Side-chain substitutions in a minibinder against a halobacterial output domain

The starting design is a 72-residue, three-helix minibinder that lays its first helix across the target, a halobacterial output domain-containing protein from Natrialbaceae. All structures and binding outcomes here are computed predictions, not measurements.

Target sequence: MSEITLPASAEPATEPVTIDIVTAVADTKGVDPTELPPLYYAIDPDAIDQLFQSQVQNESLRVQFTFAGCDVTISSDRQVTVTVTPSDADCESSLEA

Starting design: SNDELESLEKMIKAFRTQFRINSLYLRKKARKSKKEKMVEKALAKLQAMMEESPGDFEKIRKMFKEILKEIN

In silico complex, binder last:
Amino acid sequence: MSEITLPASAEPATEPVTIDIVTAVADTKGVDPTELPPLYYAIDPDAIDQLFQSQVQNESLRVQFTFAGCDVTISSDRQVTVTVTPSDADCESSLEA
Amino acid sequence: SNDELESLEKMIKAFRTQFRINSLYLRKKARKSKKEKMVEKALAKLQAMMEESPGDFEKIRKMFKEILKEIN
């Protein structure tokens, strides 16, 4: 027995979908995820994790919500799509200056 | 009132959830930067601070930003 299997130090199997969400939104906004508001105010992160963690056999599963001024869509493949929400007050605030 | 208690519980849950998310992100980033040991030590200290003073949101958020800065 030369080298073996140690207790698995958790190689990342599948990360929670919430990490995919905050990473995608932060990239879209050009900031780090630690600068985003709490995800819980937009959607329950535990609930969405459970939804995508269960054995999903529904190809039409789709979750949509608004977070940090972006429209977020997660499809059944855990693909996260983020676009900037056009009606956000960000543009209006800039004009008001 | 019941509304005030519900608001406080929601805020605490939001903070705890965000702490978990930020910690996972920092660990992922540390693995790619080969700084896992430093980040693991810093996160353990943050966890202890959160358990002792769960209402100290700004201090915890600031320390997350500082850890991320050292990874980059």
């Amino acid at each position: 027995m030369s080298e073996i299997t140690l207790p698995a130090s958790a190689e990342p199997a599948t990360e929670p979908v919430t990490i995919d969400i905050v990473t995608a939104v932060a990239d879209t906004k050009g900031v780090d995820p630690t600068e985003l508001p709490p995800l819980y105010y937009a959607i329950d992160p535990d609930a969405i994790d459970q939804l995508f963690q269960s054995q999903v056999q529904n190809e039409s599963l789709r979750v949509q919500f608004t977070f940090a001024g972006c429209d977020v869509t997660i499809s059944s493949d855990r693909q996260v799509t983020v676009t900037v929400t056009p009606s956000d007050a960000d543009c209006e605030s800039s004009l008001e200056a | 009132s019941n509304d005030e208690l519900e608001s406080l519980e929601k805020m605490i849950k939001a903070f705890r959830t965000q702490f978990r998310i930020n910690s996972l992100y920092l660990r992922k980033k540390a693995r790619k930067s080969k700084k896992e040991k430093m980040v693991e030590k810093a996160l353990a200290k943050l966890q202890a601070m959160m358990e002792e003073s769960p209402g100290d949101f700004e201090k915890i958020r600031k320390m997350f930003k500082e850890i991320l800065k050292e990874i980059n």

Along helix 1, the binder's Lys10, Lys13 and Ala14 gather around the target's Tyr40, with Ala14 also meeting Tyr41. Binder Thr17 rests on target Pro45, while binder Gln18 lies against target Pro38 and hydrogen bonds to the backbone of Leu39. Binder Arg20 forms a salt bridge with target Asp46, and binder Ile21 sits among the target's Thr18, Val22 and Leu39. Further along, the binder's Asn22 meets the target's Thr34, its Leu24 meets Pro16 and Ile19, and its Tyr25 meets Pro33. Helix 3 adds Leu68, against target Asp32.

Every substitution is in the binder, and each mutant is compared with the working design, meaning the best one so far.

1. Should the binder carry Ala14 to Leu and Phe64 to Val, its predicted affinity falls sharply. The mutant has no reliable bound arrangement, so its new contacts are unknown. Ala14 sits against the target's Tyr40 and Tyr41, where leucine may not fit. Phe64 only grazes target Thr34, but shrinking it could also disturb the binder's fold.

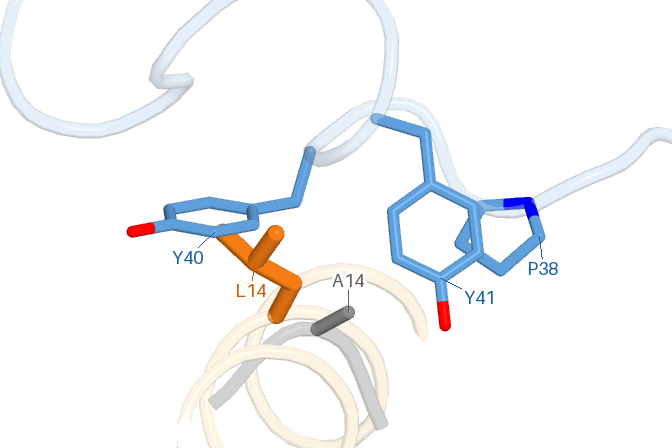
Ala14 to Leu, overlaid on the earlier design's pose near target Pro38, Tyr40 and Tyr41, with the old side chain gray, the new one orange and target residues blue. These views use one predicted model apiece and draw its polar contacts as dashes; the text counts only contacts that most of the models share.

2. With Ala14 to Met and Lys28 to Pro, the binder is predicted to bind far less tightly. Again it finds no convincing placement. Methionine is flexible but still needs much more room than alanine beside the target's tyrosines. Lys28 has only a glancing contact with target Glu15, yet proline there could distort the main binding helix, so either change may be responsible.

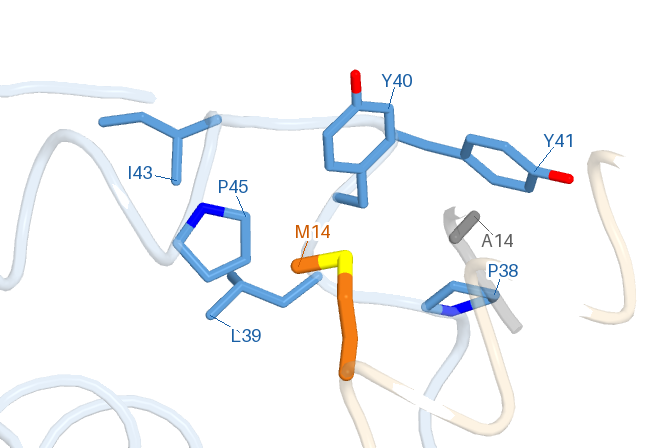
Ala14 to Met, overlaid on the earlier design's pose, with target residues including Pro38, Tyr40, Tyr41 and Pro45.

3. Swapping Ala14 to Arg and Tyr25 to Glu is expected to leave a much weaker binder. No dependable complex emerges to explain why. Arginine brings bulk and charge to the spot beside target Tyr40 and Tyr41, while glutamate replaces an aromatic ring lying against target Pro33. An extra negative charge may also be unwelcome on this acidic target.

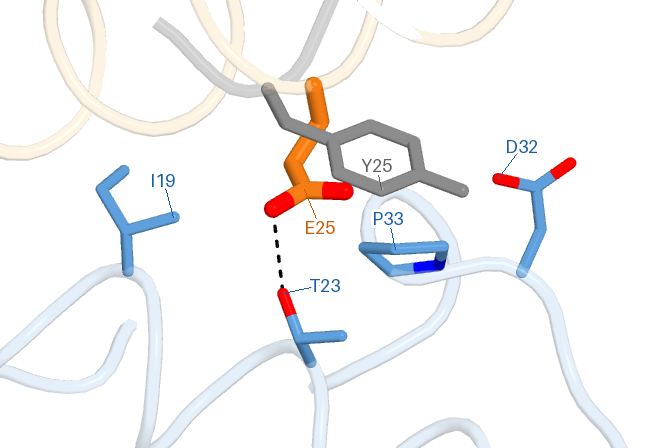
Tyr25 to Glu, with target Ile19, Thr23, Asp32 and Pro33.

4. Lys28 to Asn and Lys65 to Val, applied together, yield a far looser binder in the prediction. The original lysines only brush the target, Lys28 at Glu15 and Lys65 at Thr34 and Glu35, and the mutant cannot be placed with confidence, so contacts explain little. Losing positive charge near glutamates may matter, and both replacements favor a helix less than lysine does. The starting design remains the working design.

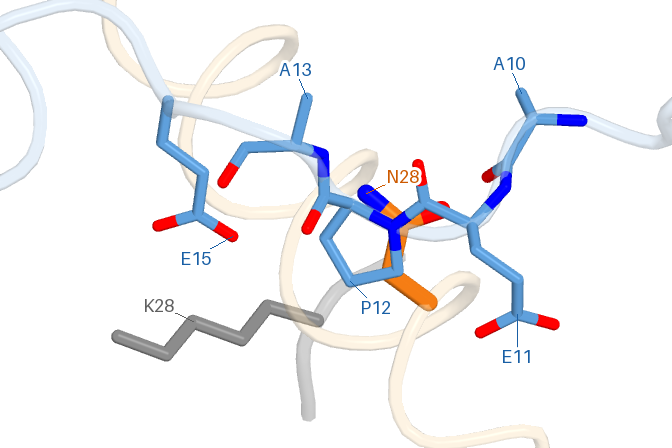
Lys28 to Asn, overlaid on the earlier design's pose, with target residues including Glu11, Pro12 and Glu15.

5. Should the binder carry Ser7 to Ala and Asn22 to Leu, its predicted affinity rises. Where Asn22 meets only target Thr34, leucine covers Pro33 as well, suggesting that this patch suits a nonpolar side chain. Elsewhere, binder Lys28 settles against target Glu15, binder Arg61 reaches target Thr34, and binder Lys65 forms a salt bridge with target Glu35. Position 7 has no lasting target contact in either form, though alanine may steady the helix, so the credit cannot be divided. Both substitutions enter the working design.

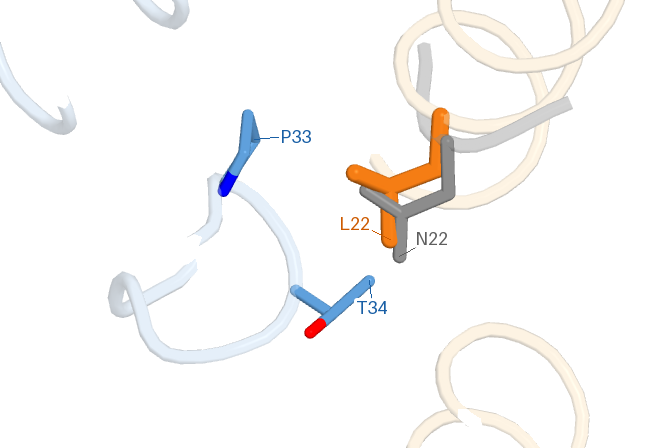
Asn22 to Leu, with target Pro33 and Thr34.

6. With Lys13 to Trp and Ala14 to Trp, the modelled binder holds the target much less tightly. Trp13 keeps the contact with target Tyr40, but Trp14 meets Pro38 and Tyr40 where alanine meets Tyr40 and Tyr41. Binder Arg20 gains a salt bridge to target Asp49, while binder Arg61 loses target Thr34. These distant changes suggest that the large rings shift the way the binder sits.

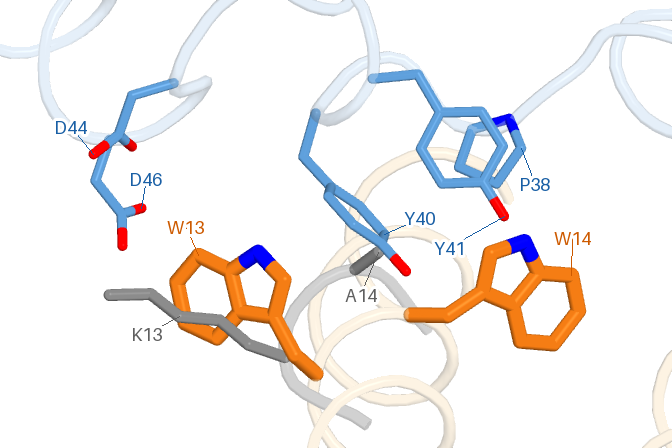
Ala14 to Trp and Lys13 to Trp, with target Pro38, Tyr40, Tyr41, Asp44 and Asp46.

7. Swapping Thr17 to Ile and Tyr25 to Ser leaves predicted binding about equally good. Ile17 keeps target Pro45 and adds Tyr40, and binder Phe15 picks up target Pro38. Ser25 gives up the tyrosine's contact with target Pro33 and merely skims Ile19 and Thr23. A gain may be cancelling a loss, or neither may matter much. Neither substitution is kept.

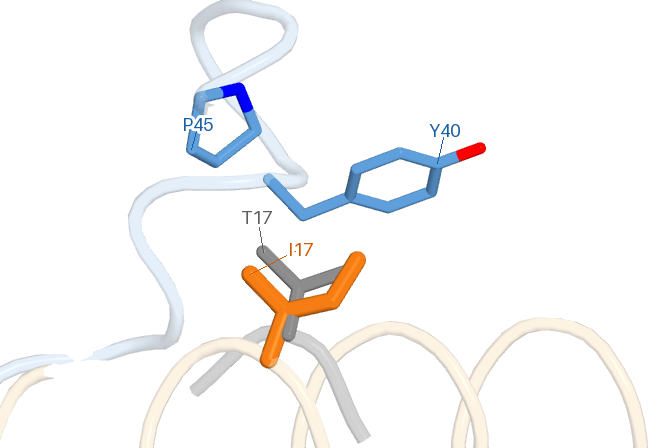
Thr17 to Ile, with target Tyr40 and Pro45.

8. Ser33 to Lys, applied alone, yields a binder computed to be roughly equivalent to the working design. Neither side chain engages the target consistently from this far end of helix 1. Positive charge without a partner seems to offer little, even against an acidic protein, and Ser33 stays.

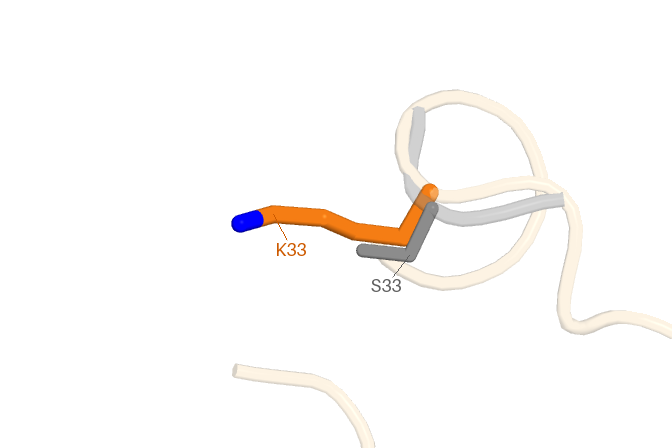
Ser33 to Lys, with no target residue close enough to draw.

9. Should the binder carry Leu8 to Met, its computed affinity rises. Neither residue has a stable contact with the target, so the effect looks indirect. Binder Phe15 now lies against target Pro38 and binder Phe64 against target Thr34, while binder Lys28 slips off target Glu15. Methionine may adjust how the helices fit together, though the contacts do not establish that. Met8 is carried forward.

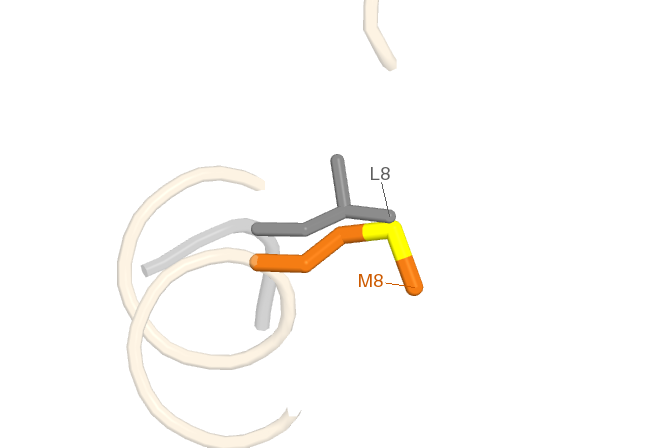
Leu8 to Met, with no target residue near enough to show.

10. With Arg20 to Gln, the binder is predicted to bind about as tightly as before. The salt bridge to target Asp46 disappears and glutamine finds no steady partner, while binder Lys28 gains a salt bridge to target Glu15. Either one ion pair compensates for the other or the original is worth little, as is common for pairs exposed to water. Arg20 stays.

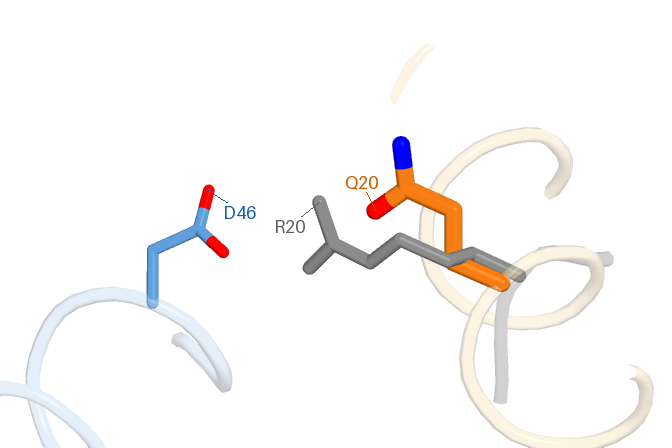
Arg20 to Gln, with target Asp46.

11. Swapping Arg31 to Tyr is expected to leave a binder of similar strength. Arginine only grazes target Glu15, and tyrosine makes no persistent contact. The salt bridge from binder Lys28 to Glu15 appears here too, again without a clear benefit. The working design is unchanged.

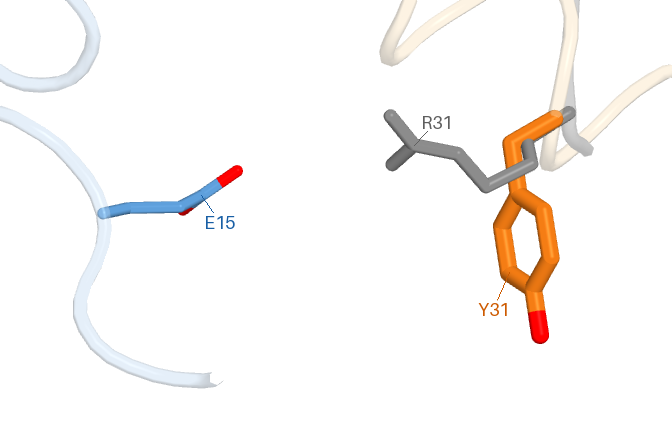
Arg31 to Tyr, with target Glu15.

12. Lys10 to Tyr and Ala48 to Val together yield a tighter binder in the prediction. Lys10 reaches only target Tyr40, whereas tyrosine lies against both Tyr40 and Tyr41, plausibly giving those rings a broader aromatic partner. Binder Lys28 also forms its salt bridge with target Glu15. Position 48, in helix 2, stays off the interface, but an effect of valine on the fold cannot be excluded. Both substitutions are kept.

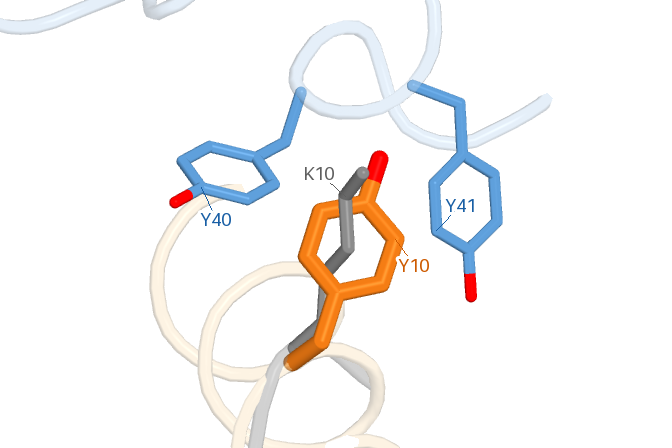
Lys10 to Tyr, with target Tyr40 and Tyr41.

13. Should the binder carry Glu36 to Thr and Phe64 to Leu, its modelled affinity rises. The contacts do not explain this: position 36 has no regular target partner before or after, and Leu64 touches target Thr34 more lightly than phenylalanine does. Less negative charge or a better fit within the bundle might contribute. Both substitutions join the working design.

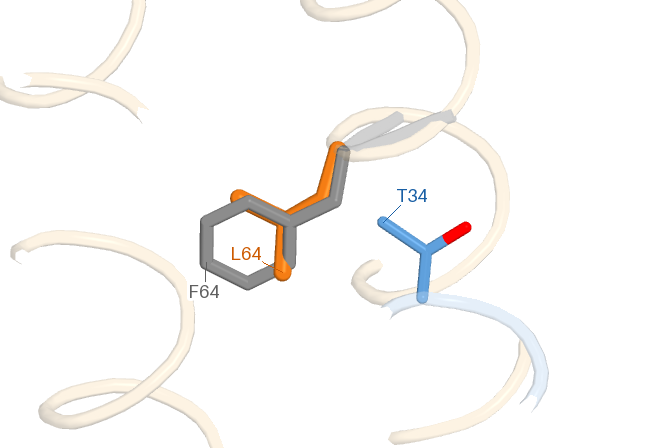
Phe64 to Leu, with target Thr34.

14. With Tyr10 to Leu and Arg61 to Lys, the binder is predicted to bind less tightly. Leu10 loses target Tyr41 and only skims Tyr40, while Lys61 keeps just a trace of arginine's contact with target Thr34. Preserving hydrophobicity or charge may not be enough when reach and flat surface are lost, although the two effects cannot be separated. Tyr10 and Arg61 stay.

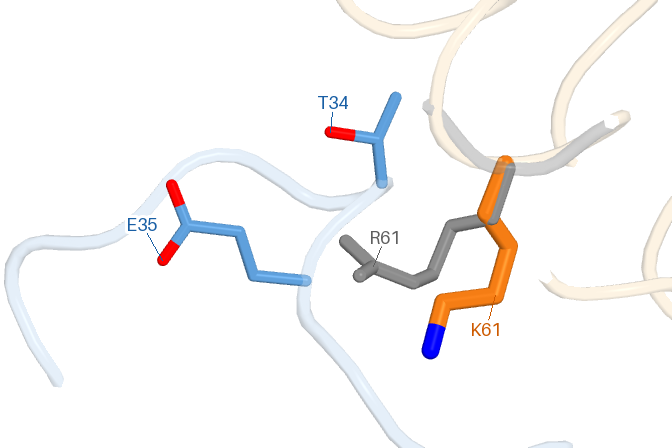
Arg61 to Lys, with target Thr34 and Glu35.

15. Swapping Gln47 to Arg and Ser53 to Lys leaves expected binding about the same. Position 47 is in helix 2 and position 53 in a loop, and neither holds a target contact in either form. As at position 33, positive charge added away from the interface brings no evident benefit, and the pair is dropped.

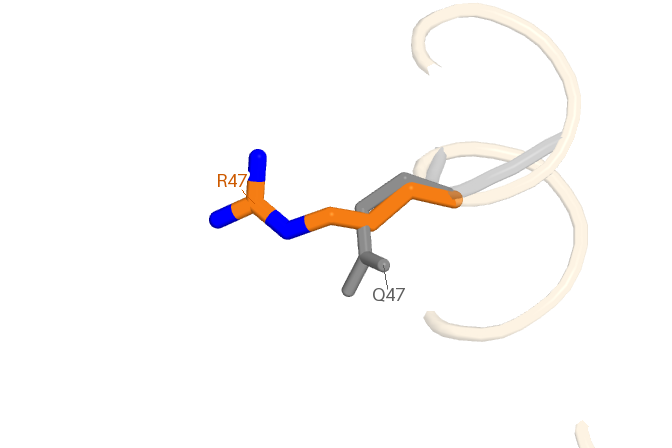
Gln47 to Arg, with no target residue within drawing range.

16. Lys13 to Arg and Ala14 to Leu, applied to the working design, yield a binder predicted to be far looser. Leu14 meets the same target residues that alanine now does, Pro38, Tyr40 and Tyr41, but its neighbors shift. Arg13 hardly reaches target Tyr40, which lysine rests against, binder Tyr10 loses target Tyr41, and binder Phe15 loses target Pro38, although binder Thr17 gains Tyr40. Leucine may act as a wedge, consistent with the other enlargements of Ala14, but Arg13 could share the blame. Neither is kept.

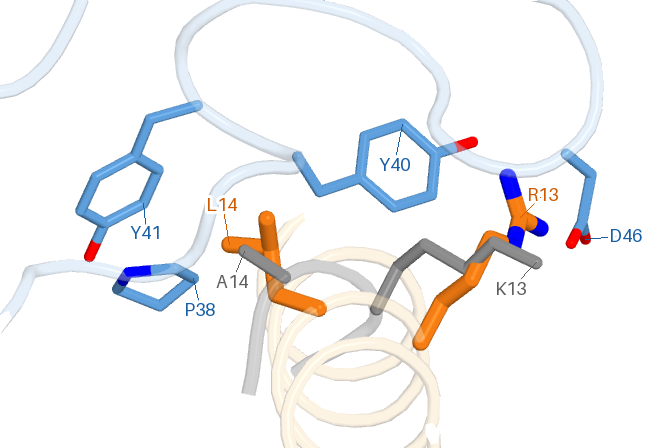
Ala14 to Leu and Lys13 to Arg, with target Pro38, Tyr40, Tyr41 and Asp46.

The best design overall combines Ser7 to Ala, Leu8 to Met, Lys10 to Tyr, Asn22 to Leu, Glu36 to Thr, Ala48 to Val and Phe64 to Leu. Its predicted binding is far better than that of the starting design, and its interface is modelled with confidence.

Final design: SNDELEAMEYMIKAFRTQFRILSLYLRKKARKSKKTKMVEKALAKLQVMMEESPGDFEKIRKMLKEILKEIN

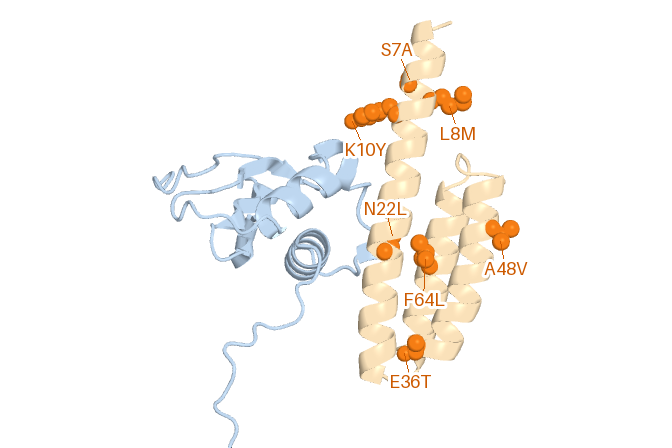
The whole final complex, with the target pale blue, the binder pale orange and side chains that differ from the start as orange spheres.

Against this target, the predictions favor a long helix fitted closely to the stretch from Pro33 to Pro45. Around the target's Tyr40 and Tyr41, they favor an aromatic residue at binder position 10, with Lys13 and a small Ala14 beside it. Binder position 22 appears to suit a nonpolar residue such as leucine, covering target Pro33 and Thr34. The binder's hydrophobic Phe15, Ile21, Leu24 and Leu68 and the hydrogen bond from Gln18 also carry the modelled interface, though no substitution tests them. Basic side chains line the edges, with binder Lys28 at target Glu15, Arg61 at target Thr34, and Lys65 at target Asp32 and Glu35. Binder Arg20 looks replaceable, as do Thr17 and Tyr25 when changed together, and Met8 shows that a residue outside the interface can still improve predicted binding.

The predictions argue most consistently against bulk at position 14: every mutant with Leu, Met, Arg or Trp there fares far worse, though each also carries a second substitution. With the same caveat, they discourage trimming Tyr10 and Arg61 or replacing Lys28 and Lys65 with uncharged residues that suit a helix poorly. They give no reason to add positive charge where it has no partner on the target.